# Side-chain replacements in a minibinder against a response regulator receiver domain

The target is a response regulator receiver domain-containing protein from Rhodospirillales bacterium URHD0017.

Target sequence: MTGTRVLVVEDESLLAETLCDLMRDGGCEPVGPAATVAEALRLIEQGGIDVALLDIRLKQETSFAVAYALRQRGIPWLFLTSYAQHQLPDDLGDALLVEKPFSPPALIETVRRLAEGLPCQSSVASRT

Starting minibinder, 90 residues: NQEEIEEEAKRLIEKIKEAAKIIEENKYNDEEREKEFKEMKEYLKKKKKKFKKQLKELKKKGKKSFKRFKKELRDFKYQLLLFLQIILRQ

A model of the two together, with the target as the first chain:
């Protein structure tokens, strides 16, 4: 539990740094942050990631490719989204969604539950 | 540890400066949004001033003030994260 390694994928540097601070305050160890899919994939290849936070929209791309890489390795993740009902690729339709603006304490709790394999609820309805 | 809290406070003060710059750079023509951003900027300015003062007085106040200051920094980090999500929305 304590020392959970959390990959943070977010392209806005100040927001990314602040998310990492939040994860540290929650007893986690942030990995990255990564601002691009390529950087995130490189970090995933290095190993040692327990759970990931993925902002869906990055500067010129989505983070869906990162989610596929995490799935391939059995690493749980959640998506951060600015859209209440974002349309996900069909094979990611059951992914955990957390709508921005999210509650910081609630995000910490969700990350802990996700890393432990416990049930989690999206803050928005996922498309089904 | 007092040294860790002092460094955290210094980092948050720098983040406040960066957030205020982002707010200024993202001014909008919409009068209501501009008012909201102005209020956020004033809140950040007040917190920066308060944290600078508390950082300066940390050594004098000892362990009791240290614990309360730590809690205030954490609560502010939460508020800063909420603000950043609003001011940086696509």
């Amino acid at each position: 539990m304590t020392g959970t390694r959390v990959l943070v994928v977010e392209d806005e540097s100040l927001l990314a740094e602040t998310l990492c601070d939040l994860m540290r305050d929650g007893g986690c160890e942030p990995v990255g942050p990564a601002a691009t899919v390529a950087e995130a994939l490189r970090l995933i290849e290095q190993g040692g990631i327990d759970v990931a936070l993925l902002d869906i929209r990055l500067k010129q791309e989505t983070s869906f490719a990162v989610a596929y890489a995490l799935r391939q390795r059995g690493i749980p993740w959640l998506f951060l989204t600015s859209y209440a009902q974002h349309q996900l690729p069909d094979d990611l339709g059951d992914a955990l969604l957390v709508e921005k603006p999210f509650s910081p304490p609630a995000l910490i709790e969700t990350v802990r539950r996700l890393a432990e394999g416990l049930p989690c609820q999206s803050s928005v309805a996922s498309r089904t | 540890n007092q040294e860790e809290i002092e460094e955290e406070a210094k980092r948050l003060i720098e983040k406040i400066k960066e957030a205020a710059k982002i707010i200024e750079e993202n001014k909008y023509n919409d009068e209501e949004r501009e008012k909201e951003f102005k209020e956020m900027k004033e809140y950040l300015k007040k917190k920066k001033k308060k944290f600078k003062k508390q950082l300066k007085e940390l050594k004098k106040k000892g362990k009791k003030s240290f614990k309360r200051f730590k809690k205030e920094l954490r609560d502010f980090k939460y508020q800063l994260l909420l603000f950043l999500q609003i001011i940086l929305r696509q």

Every statement about binding comes from a prediction, with structures and outcomes alike computed rather than measured.

## Y78F

The replacement Y78F leaves predicted affinity essentially unchanged, and the starting design remains the running best. On binder helix 3, Phe78 lies against the target's Leu22, Pro104 and Pro105, just as Tyr78 does. The aromatic ring appears sufficient for this nonpolar patch, with the hydroxyl adding little in this background.

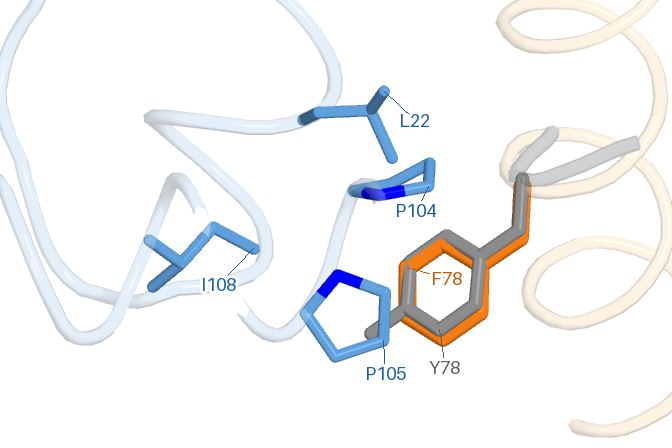
Y78F, with the old side chain in gray, the new one in orange, and target residues Leu22, Pro104, Pro105 and Ile108 in blue. Each close-up shows one of several predicted models, with close polar atoms joined by dashes; the text follows the consensus of the predictions, so the two can differ.

## L82Y

L82Y is predicted neither to stabilize nor to destabilize the complex, and is not kept. Leu82 on binder helix 3 rests on target Pro104, whereas tyrosine reaches Pro101. Binder Leu81 also loses contact with target Leu22. Trading one proline surface for another seems to bring no net gain.

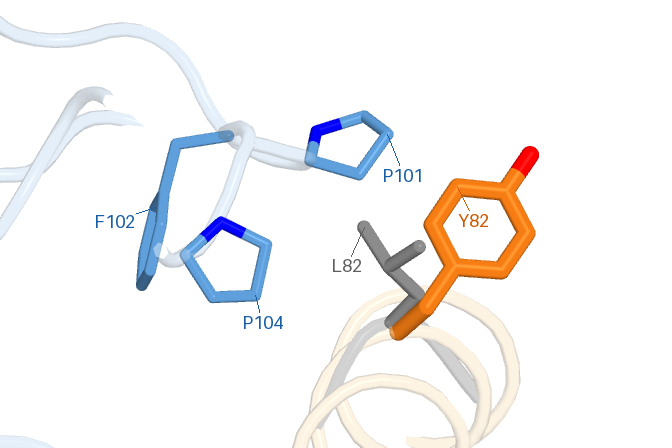
L82Y beside target Pro101, Phe102 and Pro104.

## L88E

With L88E, predicted affinity decreases. Leu88, near the end of binder helix 3, contacts target Glu12 and Leu15. Glutamate gives up this packing and forms a salt bridge with target Lys100, but it also lies near the target's Glu10, Asp11 and Asp55. Repulsion from this acidic cluster probably outweighs the new ion pair.

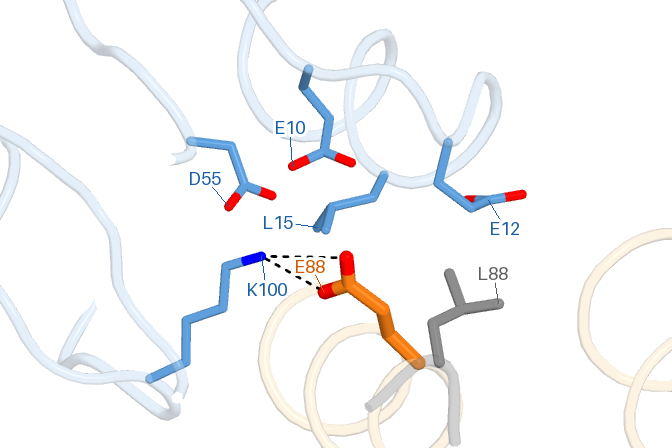
L88E among target Glu10, Glu12, Leu15, Asp55 and Lys100.

## L88S

The L88S variant has about the same predicted affinity as the running best and is not carried forward. Serine still touches target Glu12 but no longer reaches Leu15. That contact thus appears dispensable, which supports charge as the explanation for the glutamate result.

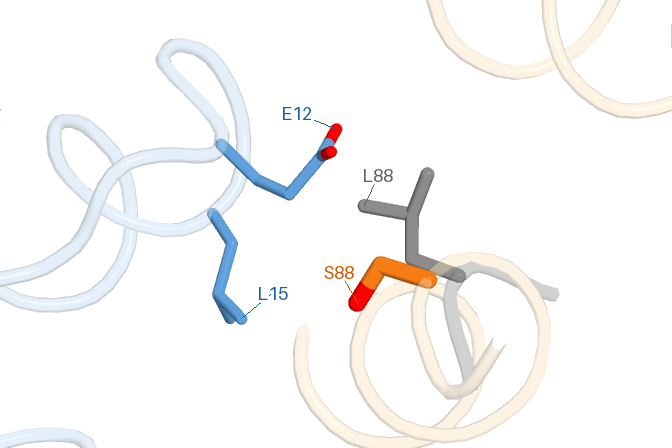
L88S with target Glu12 and Leu15.

## K77S

K77S makes no appreciable difference to predicted affinity, so lysine stays. The replacement removes a salt bridge between binder helix 3 and target Asp25, and serine finds no lasting partner. Meanwhile, binder Tyr78 gains a hydrogen bond to Asp25, and binder Glu8 is no longer close to that like charge. These shifts may offset the loss, or the bridge may contribute little.

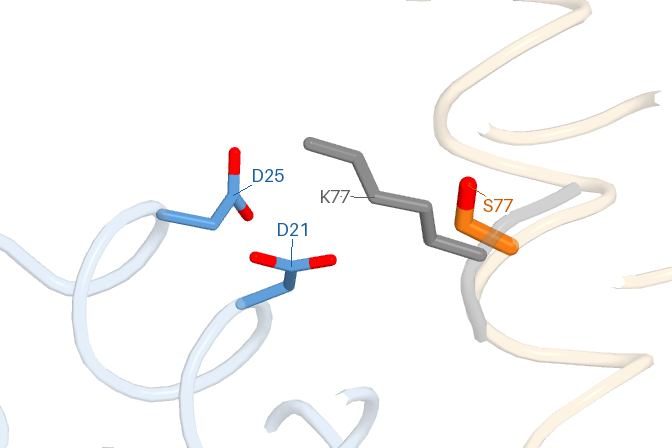
K77S near target Asp21 and Asp25.

## A19Y

A19Y is predicted to destabilize the complex greatly. Ala19 on binder helix 1 only grazes target Leu14. Tyrosine packs against that leucine and hydrogen-bonds to target Thr18, while binder Lys15 gains a salt bridge with target Glu17. These added contacts do not explain the result; one possibility is that the ring is too bulky for the space alanine occupies.

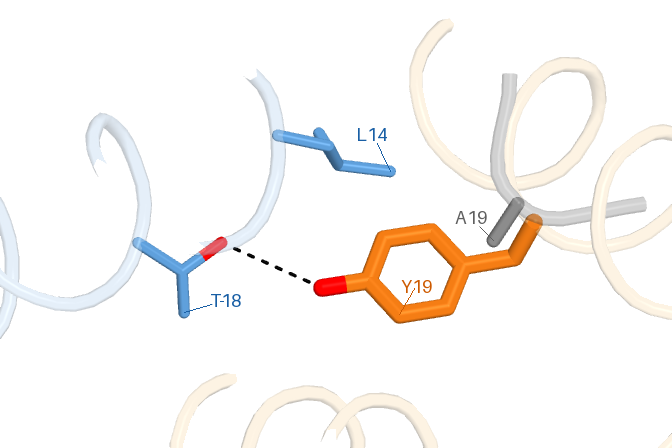
A19Y next to target Leu14 and Thr18.

## L80S

Predicted affinity decreases sharply with L80S. Leu80 on binder helix 3 makes only marginal contact with target Thr18, yet the serine variant cannot be placed reliably on the target. Leucine may support the binder's own helical packing, a job for which small, polar serine is poorly suited.

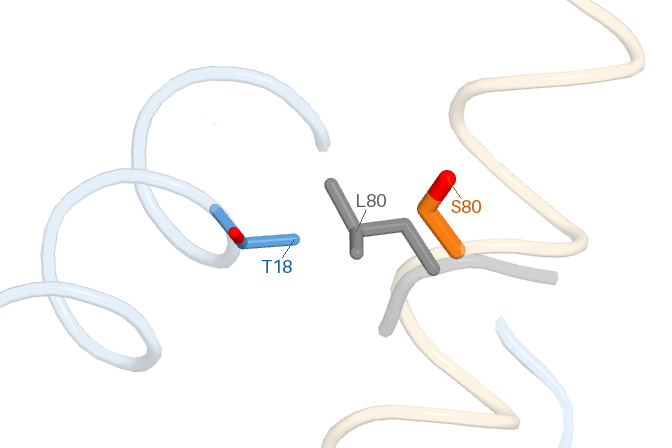
L80S with target Thr18.

## I22Y and Q90H

Together, I22Y and Q90H decrease predicted affinity. Ile22 on binder helix 1 sits against target Leu14, and Gln90 at the binder's C terminus brushes target Ser82 and Tyr83. Neither new side chain holds a persistent contact with the target. Lost hydrophobic packing around Leu14 is a plausible cause, although the effects of the two replacements cannot be separated.

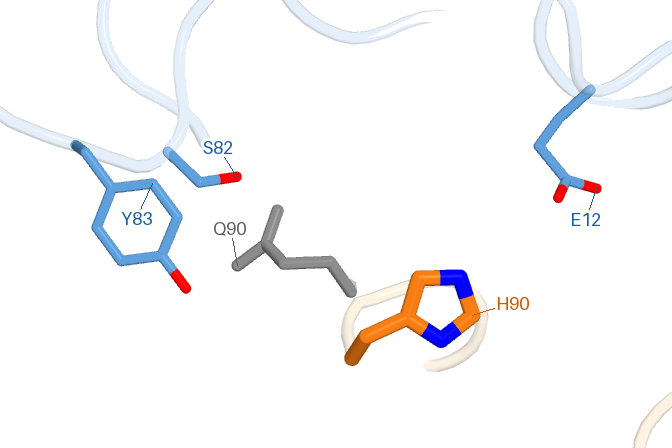
Q90H near target Glu12, Ser82 and Tyr83.

## K15L and L82I

The variant combining K15L and L82I is predicted to destabilize the complex. At position 15 of binder helix 1, leucine preserves lysine's packing against target Leu14 but cannot form its salt bridge with Asp21. Binder Ile82 contacts target Pro104 as Leu82 does. The missing ion pair may be responsible, but a cost from placing β-branched isoleucine in helix 3 cannot be excluded.

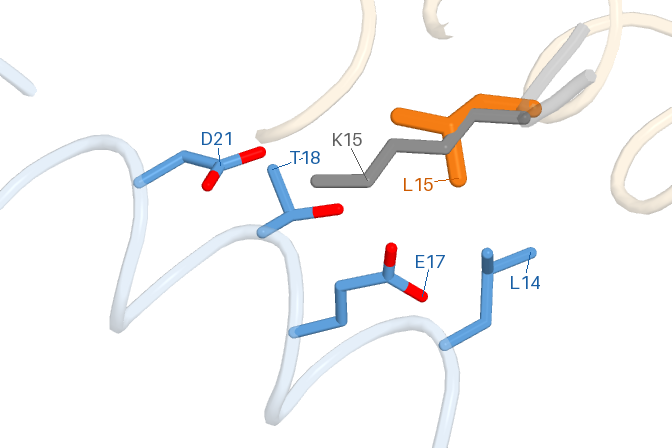
K15L with target Leu14, Glu17, Thr18 and Asp21.

## L84E

L84E causes a large decrease in predicted affinity. Leu84 on binder helix 3 covers the target's Leu14, Leu15 and Thr18, and with glutamate there the prediction yields no dependable binding arrangement. The likely reason is the cost of burying a carboxylate against a mostly nonpolar surface.

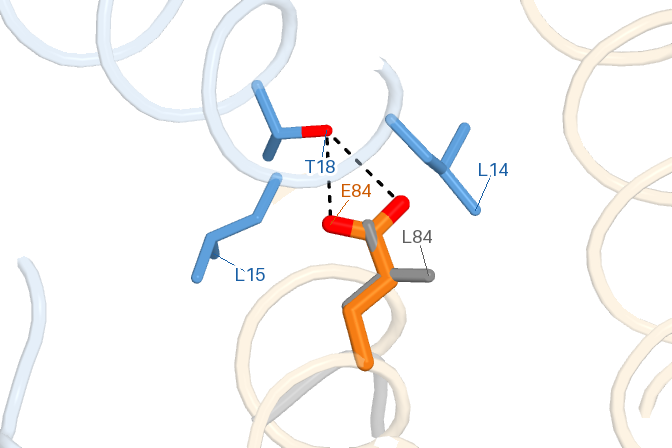
L84E beside target Leu14, Leu15 and Thr18.

## L80M and L82F

Pairing L80M with L82F is predicted to destabilize the complex severely. On binder helix 3, Met80 loses leucine's light touch on target Thr18, and Phe82 contacts target Pro101 instead of Pro104. Between them, binder Leu81 loses target Leu19 and Leu22. Because tyrosine is tolerated at position 82 while serine is costly at 80, L80M is the more likely cause, though no variant tests it alone.

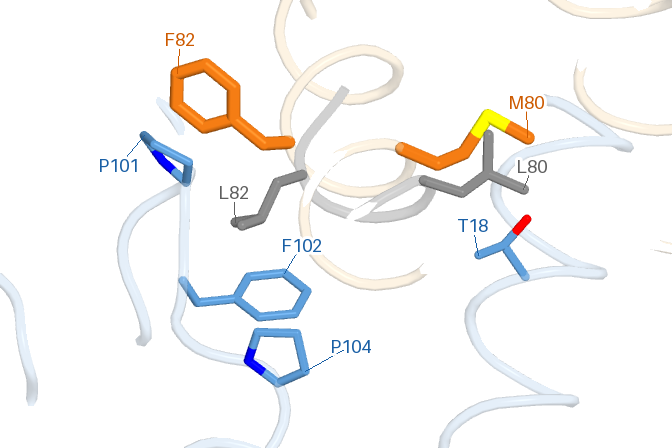
L80M and L82F with target Thr18, Pro101, Phe102 and Pro104.

## L81K

With L81K, predicted affinity decreases steeply. Leu81 on binder helix 3 sits in a largely hydrophobic site formed by target Thr18, Leu19, Leu22, Phe102 and Pro104. The lysine variant has no well-defined position on the target, presumably because this site cannot compensate for stripping water from a charged amine.

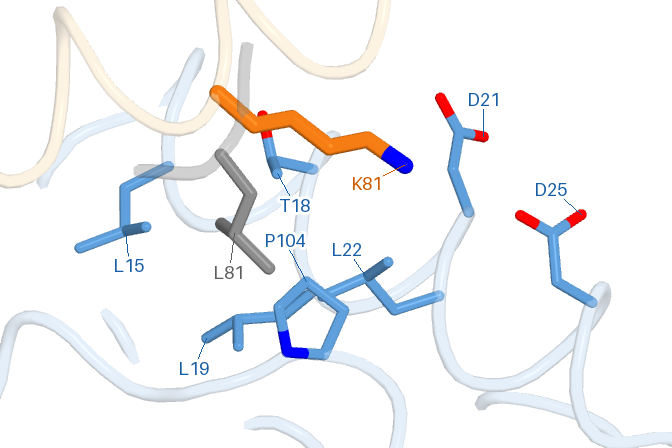
L81K among target Leu15, Thr18, Leu19, Asp21, Leu22, Asp25 and Pro104.

## L81V

L81V increases predicted affinity, and this variant becomes the running best. Valine retains leucine's contacts with target Thr18, Leu19, Leu22, Phe102 and Pro104 and adds Leu15. Nearby, binder Lys77 gains packing against target Leu22, while binder Leu84 loses target Thr18. Taken with the lysine result, this suggests that the site needs a nonpolar residue and that a compact one may let the helix seat better.

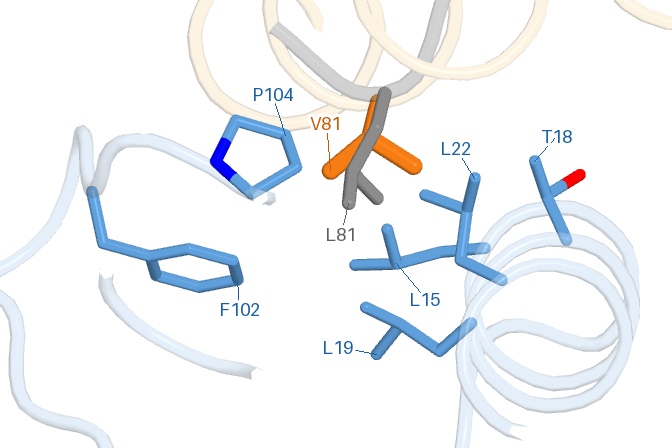
L81V among target Leu15, Thr18, Leu19, Leu22, Phe102 and Pro104.

## F66K

Added to the running best, which now carries Val81, F66K is predicted to destabilize the complex strongly. Neither residue at this helix 3 position has a sustained target contact. Even so, binder Val81 loses target Leu15 and Leu19, and binder Lys77 loses target Leu22, although binder Leu84 regains target Thr18. Phe66 may help hold the binder's fold together, in which case a charge there could disturb the interface indirectly.

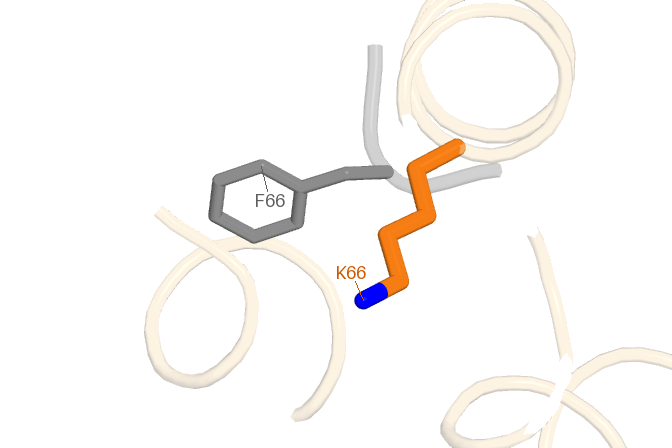
F66K, with no target residue near enough to be shown.

## K50M

Predicted affinity decreases with K50M. The position lies on binder helix 2, where neither lysine nor methionine engages the target. Elsewhere, binder Leu88 gains target Leu15, binder Val81 loses target Leu15 and Leu19, and binder Lys77 loses target Leu22. The contacts do not reveal how this distant replacement acts.

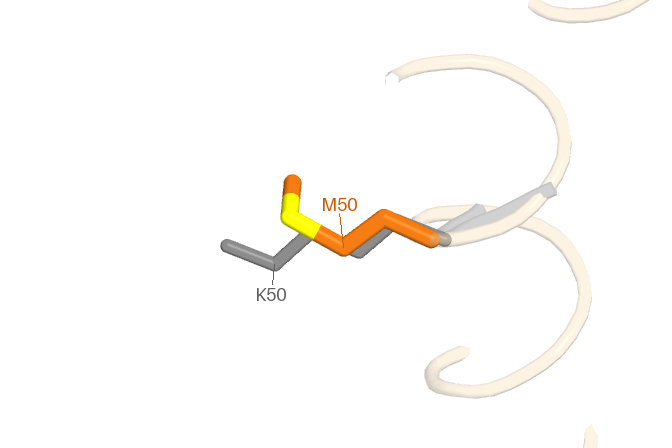
K50M, with no target residue in range to be drawn.

## L84A

L84A greatly decreases predicted affinity. Alanine still touches target Leu14 and Leu15, but binder Val81 loses target Leu15 and Leu19, and binder Lys77 loses target Leu22. A new hydrogen bond from binder Glu18 to target Ser13 and packing of binder Leu88 against target Leu15 do not compensate. Together with L84E, this suggests that position 84 needs both nonpolar character and sufficient bulk.

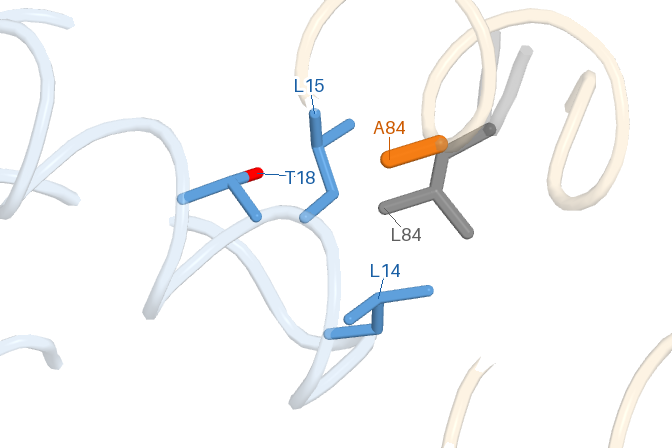
L84A beside target Leu14, Leu15 and Thr18.

## R89Q

R89Q is predicted to destabilize the complex. In the binder's C-terminal loop, arginine and glutamine both just skim target Lys100. The binder's Ile22, Lys77 and Val81 lose target Leu14, Leu22 and Leu15, respectively, while binder Leu84 regains target Thr18. The local contacts offer no clear explanation, though removing a positive charge could weaken attraction to this acidic target surface.

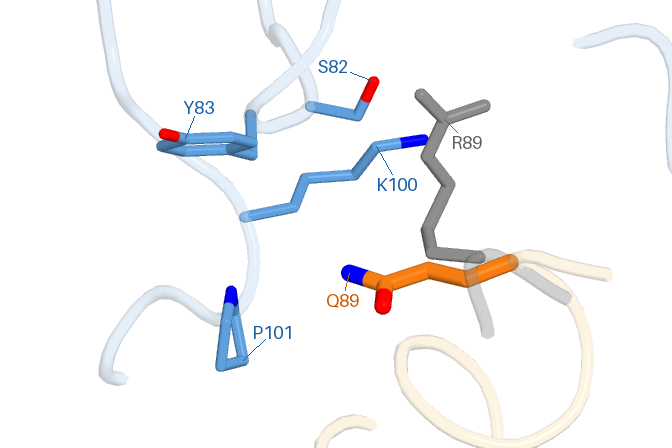
R89Q near target Ser82, Tyr83, Lys100 and Pro101.

## L88M

The L88M variant shows a decrease in predicted affinity. In the running best, binder Leu88 contacts target Glu12, and methionine reaches target Leu15 as well. However, binder Val81 loses target Leu15 and Leu19, and binder Lys77 loses target Leu22. As the serine variant suggests, reaching Leu15 from position 88 seems to be worth little, and here it may come at the expense of more central packing.

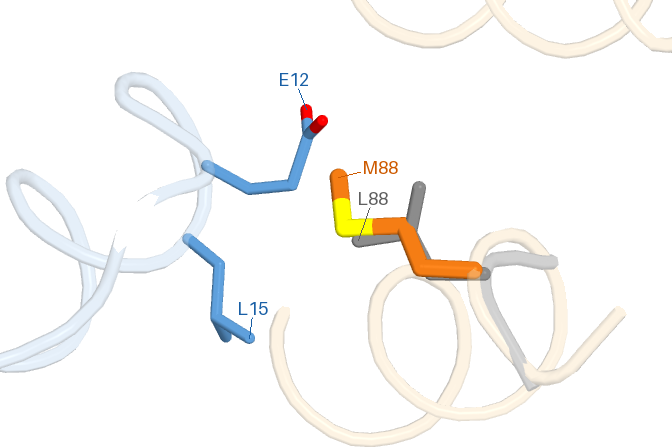
L88M with target Glu12 and Leu15.

## K15R and K77L

K15R and K77L together are predicted to stabilize the complex, and both enter the running best. On binder helix 1, Arg15 keeps lysine's contact with target Leu14 and salt bridge with Asp21, and adds packing and a salt bridge with Glu17. On helix 3, Lys77 lies against target Thr18 and Leu22 and pairs with Asp25, whereas Leu77 packs along Asp21, Leu22 and Asp25.

Target Asp25 gains a salt bridge with binder Lys70 and a hydrogen bond from binder Tyr78, which also reaches target Ile108. Binder Val81 loses target Leu15, Thr18 and Leu19, so such losses need not signal a weaker predicted complex. Arginine's broad guanidinium group may suit the neighboring carboxylates, and leucine may improve nonpolar packing, but neither replacement can be credited separately.

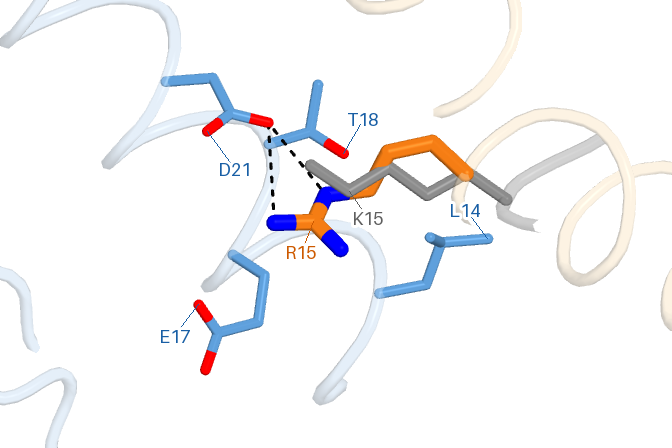
K15R with target Leu14, Glu17, Thr18 and Asp21.

## The design with K15R, K77L and L81V

The best design overall carries K15R, K77L and L81V. Its predicted affinity is far higher than that of the starting design, and its interface is modelled with confidence.

Final sequence: NQEEIEEEAKRLIERIKEAAKIIEENKYNDEEREKEFKEMKEYLKKKKKKFKKQLKELKKKGKKSFKRFKKELRDFLYQLVLFLQIILRQ

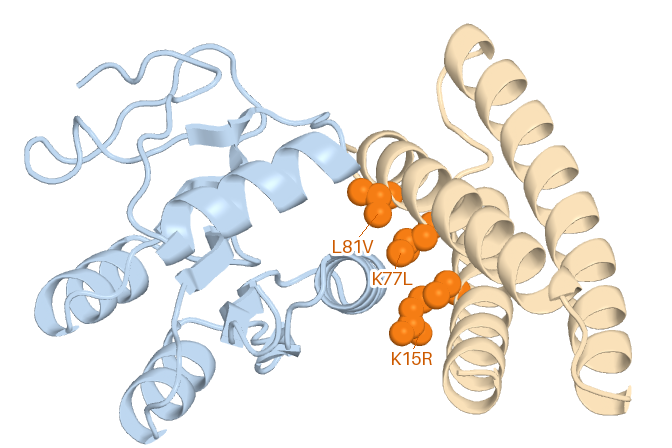
The whole final complex, with the target in pale blue, the binder in pale orange, and the side chains changed by K15R, K77L and L81V as orange spheres.

## What the target wants from a binder

The predictions favor a nonpolar face on binder helix 3, centered on positions 81 and 84. Compact valine is the best residue tested at 81, where it ends up against target Phe102 and Pro104. Position 84 favors the bulk of leucine over target Leu14, Leu15 and Thr18. Beside them, either tyrosine or phenylalanine at 78 covers target Leu22, Pro104 and Pro105. Binder Gln85 hydrogen-bonds to the backbone of target Phe102, though its contribution is untested.

Along the target's acidic Glu17, Asp21 and Asp25, the favored design presents positive side chains: Arg11, Arg15, Lys70 and Arg74. Arginine at 15 is favored in combination with leucine at 77, with other binder residues supplying polar partners for Asp25.

The predictions argue against burying charge at binder position 81 or 84, shrinking 84 to alanine, putting a large ring at 19, or placing an acid at 88 beside the target's acidic cluster. Position 88 tolerates serine, while methionine is unfavorable in the Val81 background. They also favor keeping the binder's Phe66 and Leu80 and, less strongly, Lys50 and Arg89, even though these residues make little or no contact with the target.